# Side-chain changes in a minibinder against a CRISPR-associated protein

## The starting design

The starting design is a 70-residue minibinder that lays a helix and a small β-sheet against a CRISPR-associated protein from Ignavibacteria, or possibly one domain of it.

Target sequence: MQKFLINYTNHPSNKWSVEQTEDALQQWTGIIDFAFPVIEPEWNREELETTFNNFLEEVKEMMACEGRELESADFLVMGDFRYTYYTVNRLKEMGLLVFSHAGRRNVVETDNKTISQFKFIRFVEYF

Starting binder: MSPVARLAIAFIRFARSSGQRLRRVRRLPRFPGLRRFEVSYEDRRGERRVVTVSGYVSPADEEAVLAAAQ

Structure prediction before any mutation:
């Protein structure tokens, strides 16, 4: 089945490295950037639940526009710890595939500055 | 037609009832044939959203997406 990757992160796909982009497009037919929401510190379960339900409805509507089931979408989810945890659990309860990415952060010091570099390694399914 | 172009067209047409428009098509030189279709629309709650669909499409499929956005 040809699947889309829903990029539910604050790192839009045009900012991904060549390695990350190539790896994704070997696995998914397309990438859909959905902006990860700003999670307010005052929010509790009810606000997170509402935010997630709205997101999920938008994804369902988008897939349905082309006659696709929700299972035609896989999810990349990274952001605010509370909302990410909630979102990953909800999606996995529905039997959907949910990913993060794994990489190495290298710190390089030159002269008077420190450079932090991220190297993408792979997408990793949440278990 | 590529699945990316079909989805973009379908979503642009669906979103028209909410005052949407195709905002941008971007070409990425390091990825020949890769296109990004940015669609702005108003969701069910009246909030402005921008969604981007990206993938490999032929020139003919790209023209079809642009025509659907007109």

Every structure and outcome here is a model's prediction, and none has been verified by measurement.

The binder's third strand pairs with a target strand, with backbone hydrogen bonds from T52 to target D33 and from S54 to target I31. On the binder's helix, L7 sits against target F4, I32, M62 and E66, while A10, F11 and F14 line the target helix around C65. Binder Y41 and R49 meet target E58, and binder F31 rests on target V18 and T21.

Each round changes the incumbent, the best design so far, and is judged against it.

## Round 1: R26E

On this prediction, R26E would make binding stronger. The arginine, on the binder's first strand, has no steady partner, whereas the glutamate hydrogen-bonds to target N14. Binder R16 also gains a salt bridge with target E61. Either contact may contribute, as may the removal of a positive charge from an arginine-rich sheet. This design becomes the incumbent.

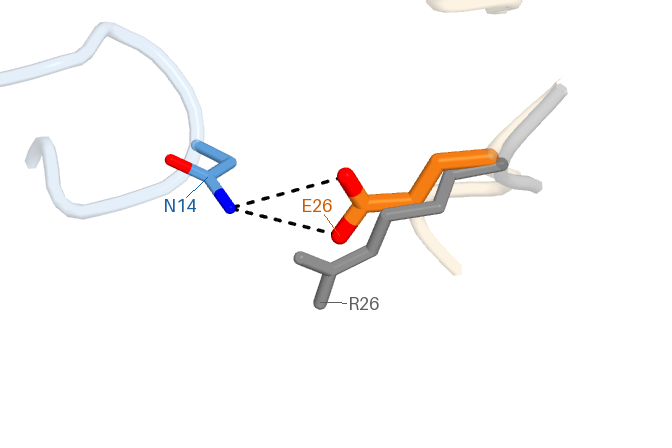
R26E beside target N14, with the old side chain in gray, the new one in orange and the target in blue. Each close-up shows one of several predicted models, with close polar atoms joined by dashes; some don't hold up in repeat predictions, and the text doesn't count them.

## Round 2: R23H and R49E

If we introduce R23H and R49E, we can expect looser binding. Position 23, on the first strand, has no lasting contact either way. On the third strand, R49 lies against target E58, but the glutamate loses that contact, and binder Y41 no longer packs there either. An acid facing an acid is a plausible cause, although the changes are not separated. Both are discarded.

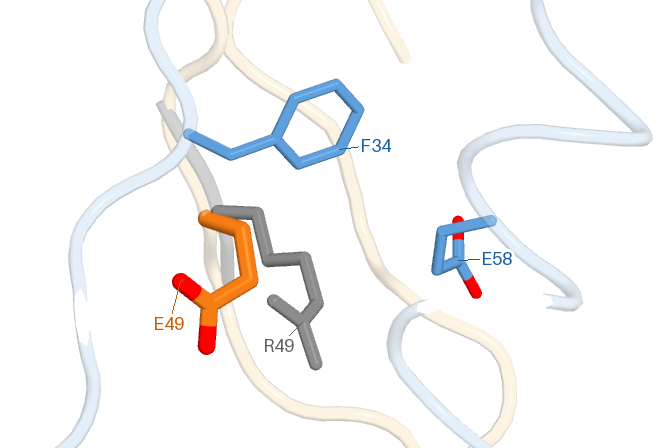
R49E with target F34 and E58.

## Round 3: R36H

Think of R36H as a neutral change for predicted binding. From the second strand, R36 hydrogen-bonds to target S13, touches N14 and forms a salt bridge with D33. The shorter histidine keeps only the N14 contact, which suggests that the polar links add little net strength. The incumbent stays.

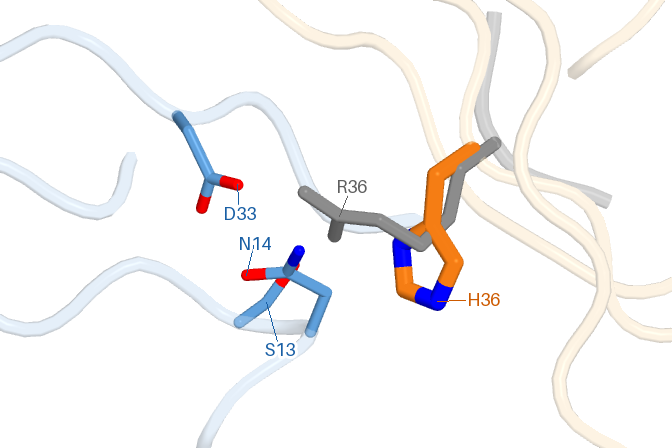
R36H with target S13, N14 and D33.

## Round 4: R45H

With R45H, the modelled binder grips the target about the same. This loop arginine touches and hydrogen-bonds to target N54. Histidine does both and adds a hydrogen bond to target E57, but binder R44 and R16 lose their salt bridges to target E57 and E61. Gains and losses may cancel, and the change is not kept.

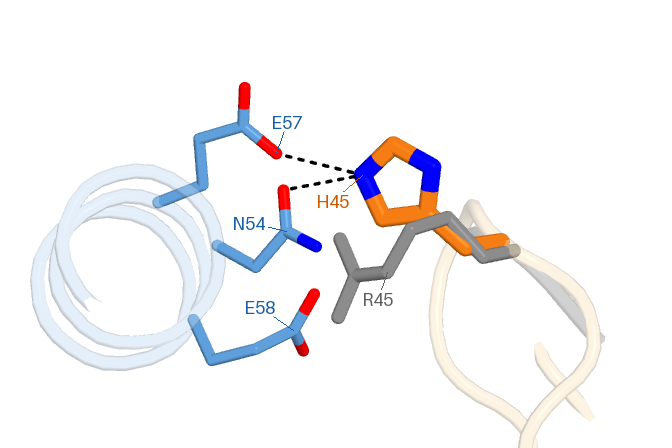
R45H with target N54, E57 and E58.

## Round 5: R36L and S54I

Predicted binding after R36L and S54I is far worse than that of the incumbent. Leucine, like histidine, keeps target N14 and gives up S13 and D33. Isoleucine at 54 preserves the backbone hydrogen bond to target I31, so the contacts do not explain so large a fall. Since R36H is tolerated, suspicion falls on the bulky, branched residue in the pairing strand, but neither change is tested alone. Both are dropped.

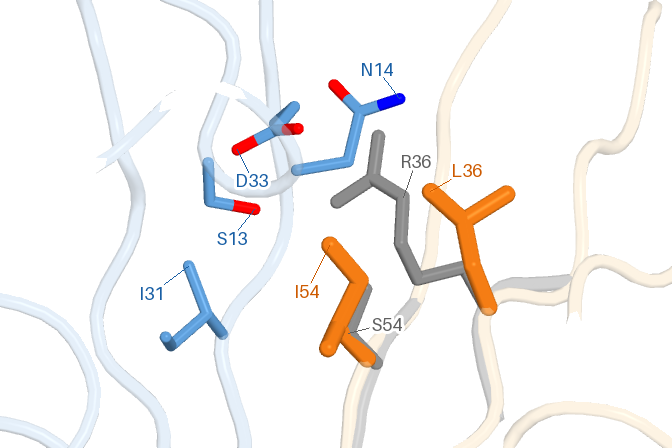
S54I and R36L with target S13, N14, I31 and D33.

## Round 6: F14K

On this prediction, F14K would leave binding essentially unchanged. The lysine stays against target C65, as the phenylalanine does, and forms a salt bridge with target E61 while binder R16 loses its own. This helix position apparently needs no aromatic ring, perhaps because lysine's carbon chain can cover the same spot. The incumbent keeps F14.

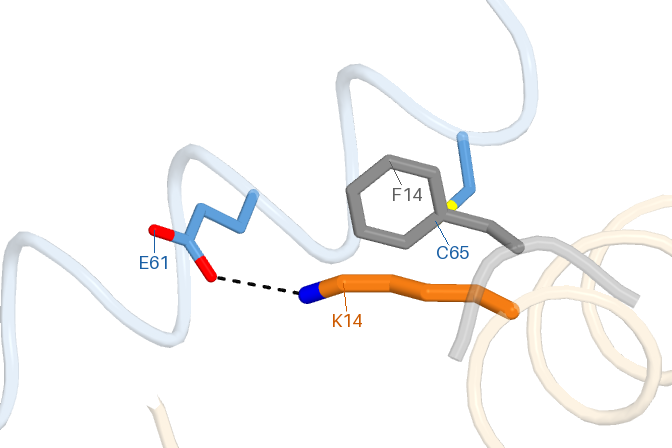
F14K with target E61 and C65.

## Round 7: F31L and R36A

If we introduce F31L and R36A, the model shows steady binding. In the binder's loop, leucine covers target V18, T21 and E22 just as phenylalanine does. Alanine at 36 has no persistent contact, further evidence that the arginine is dispensable. Neither change is retained.

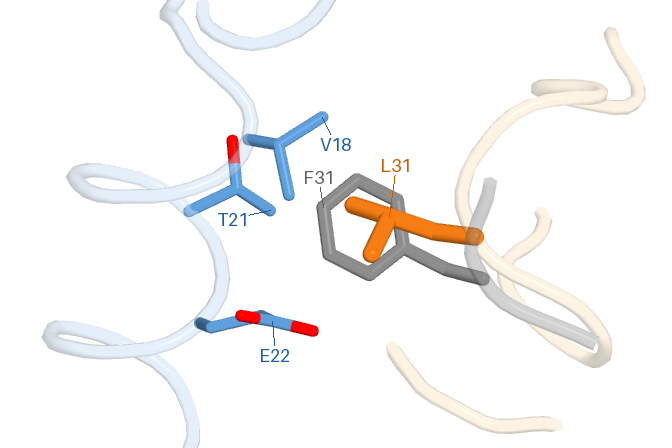
F31L with target V18, T21 and E22.

## Round 8: L7D and R16N

Think of L7D with R16N as a large downgrade to predicted binding. In the incumbent, L7 fills a hydrophobic patch formed by target F4, I32, M62 and M63. Aspartate abandons it, gaining a salt bridge with target R68 but lying near the like charge of E66. Asparagine at loop position 16 loses the bridge to target E61.

That bridge also disappears in rounds with no net penalty, so the lost leucine packing is the likelier cause, though it is not isolated. The pair is rejected.

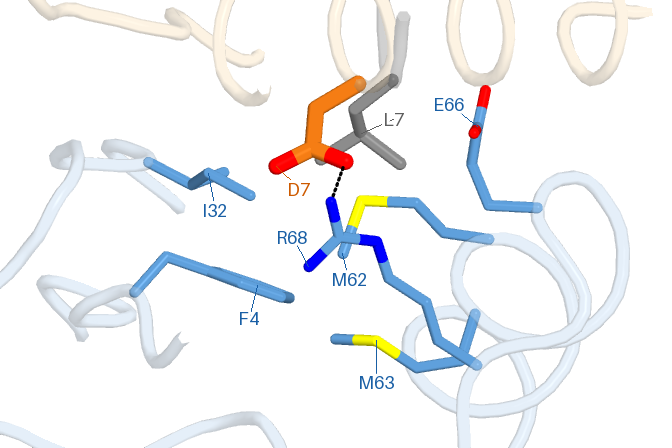
L7D with target F4, I32, M62, M63, E66 and R68.

## Round 9: R45Y

With R45Y, the binder is expected to hold the target about as well as before. Tyrosine still touches target N54 but makes no hydrogen bond to it. Together with R45H, this suggests that the position requires neither that bond nor a positive charge. R45 remains.

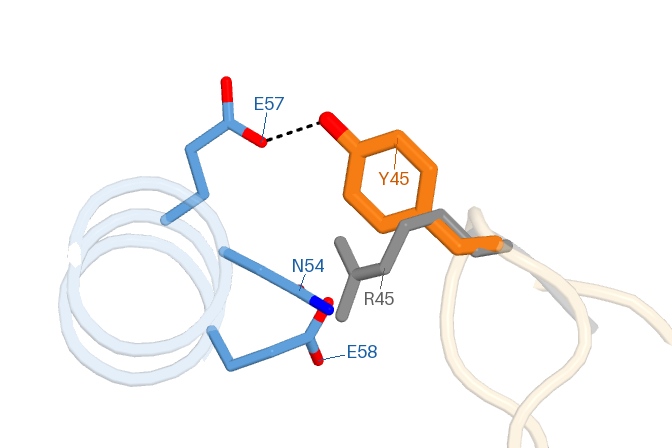
R45Y with target N54, E57 and E58.

## Round 10: P3A and R16K

Computed binding after P3A and R16K is on par with that of the incumbent. At the start of the binder's helix, alanine touches target F4 as proline does. Lysine at 16 keeps the charge but not the bridge to target E61, which again appears expendable. The incumbent stands.

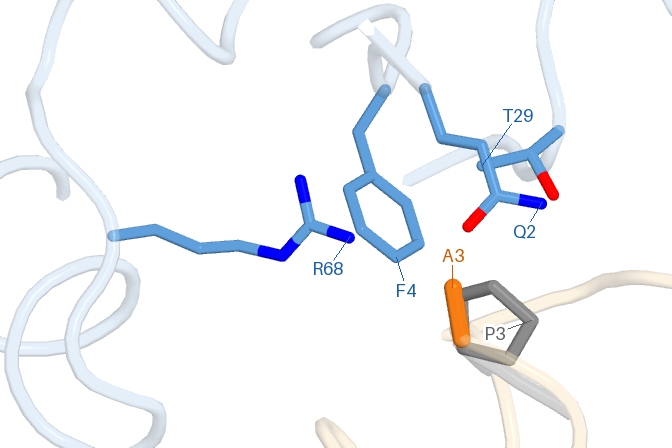
P3A with target Q2, F4, T29 and R68.

## Round 11: F14I and Y41H

On this prediction, F14I and Y41H together would weaken binding. Isoleucine maintains the contact with target C65. On the second strand, Y41 both packs against and hydrogen-bonds to target E58, whereas the shorter histidine only grazes it. A new salt bridge from binder R49 to that glutamate does not rescue the design. Because position 14 accepts lysine, losing the tyrosine seems the more likely cause, though a branched isoleucine may also suit the helix poorly. Neither is kept.

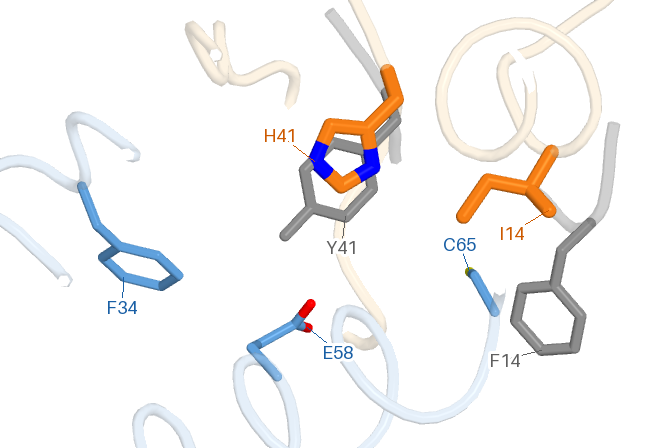
F14I and Y41H with target F34, E58 and C65.

## Round 12: R49V

If we introduce R49V, the predicted result is looser binding. Valine loses the contact with target E58, binder D43 also leaves that residue, and binder L7 loses target I32. This single change shows that the position matters even when no acid is introduced. With round 2, it suggests that a long, positive side chain suits the approach to this glutamate. R49 stays.

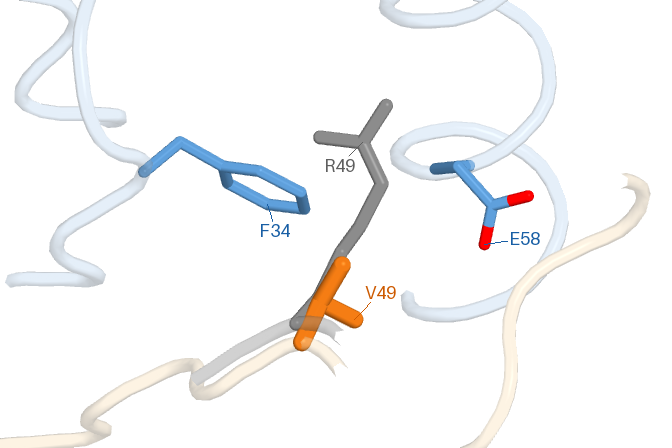
R49V with target F34 and E58.

## Round 13: P3A

Think of P3A alone as neutral for modelled binding. Alanine again preserves the contact with target F4, so the proline ring seems unnecessary. Elsewhere, binder R45 loses its hydrogen bond to target N54 without evident cost. The change is not adopted.

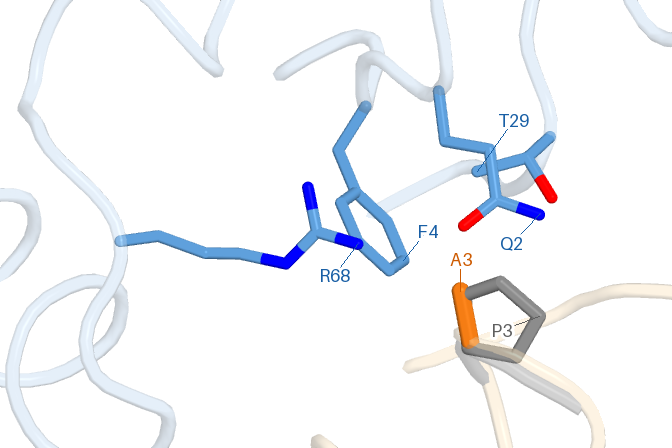
P3A with target Q2, F4, T29 and R68.

## Round 14: F31L

With F31L alone, the binder's predicted grip is about the same. Leucine again meets target V18, T21 and E22, so an aliphatic side chain appears sufficient. Binder E26 loses its hydrogen bond to target N14, casting doubt on that bond as the source of the gain in round 1. The incumbent is unchanged.

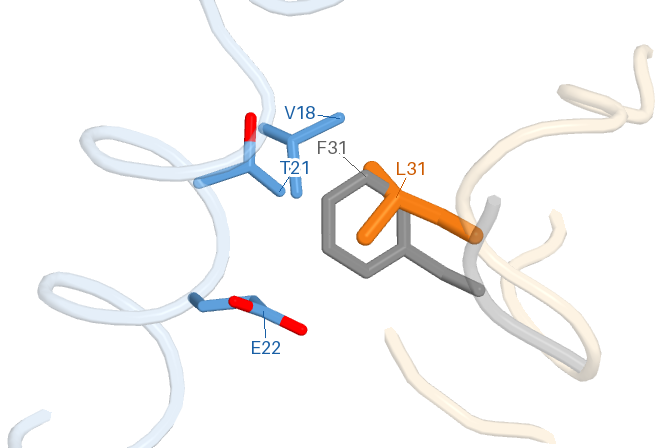
F31L with target V18, T21 and E22.

## Round 15: R36A

Expected binding after R36A alone matches that of the incumbent. The arginine's contacts with target S13, N14 and D33 all vanish, while binder E26 packs against N14 and may partly compensate. Such exposed polar links often gain little over contact with water. The change is not carried forward.

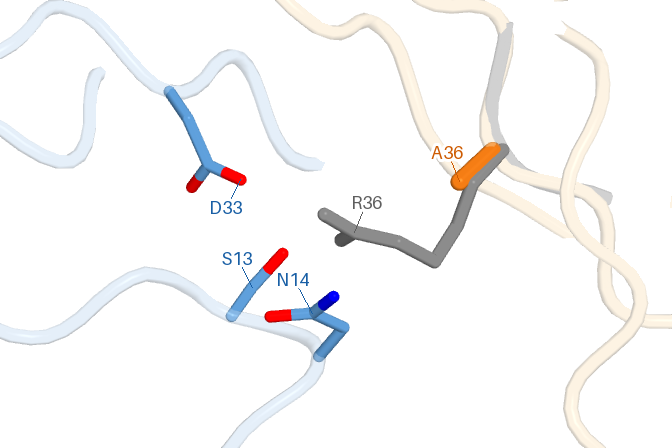
R36A with target S13, N14 and D33.

## Round 16: A15I and F31I

On this prediction, A15I and F31I together would strengthen binding. Position 15, just past the binder's helix, has no steady target contact before or after. Isoleucine at 31 keeps target V18 and T21 but leaves E22, and binder P3, R16 and E26 lose contacts with target F4, E61 and N14, respectively.

The contacts do not account for the gain. Better packing within the binder or a closer loop fit is possible, and neither change can be credited alone. This design becomes the incumbent.

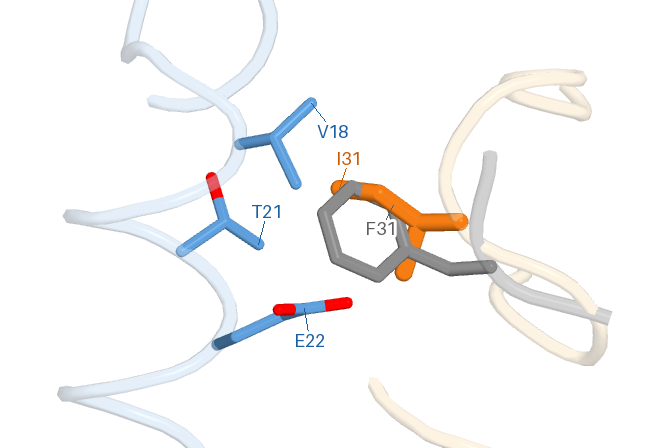
F31I with target V18, T21 and E22.

## What the target wants from a binder

The best design carries A15I, R26E and F31I. Its predicted binding is far better than that of the starting design, and its interface is modelled with confidence.

Final binder: MSPVARLAIAFIRFIRSSGQRLRRVERLPRIPGLRRFEVSYEDRRGERRVVTVSGYVSPADEEAVLAAAQ

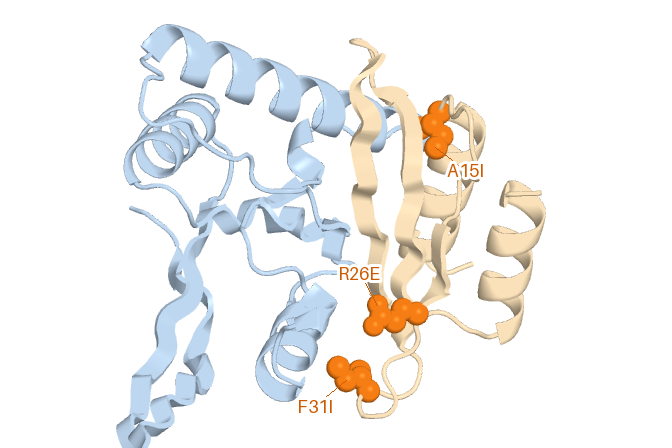
The final complex, with the target in pale blue, the binder in pale orange and the side chains that differ from the start as orange spheres.

The predictions favor a hydrophobic residue at binder position 7, against target F4, I32, M62 and M63, and a third strand paired with target I31 and D33. Near target E58 they favor the long arginine at 49 and, less certainly, the hydrogen-bonding tyrosine at 41. They also favor glutamate over arginine at 26, and isoleucines at 15 and 31 as a pair, with position 31 offering a nonpolar surface to target V18 and T21.

Binder positions 3, 14, 16, 36 and 45 each tolerate some substitution, and a new salt bridge or hydrogen bond does not reliably improve predicted binding. The predictions argue against valine at 49. On the evidence of paired changes only, they also discourage an acid at 7 or 49, histidine at 41 and isoleucine in place of S54.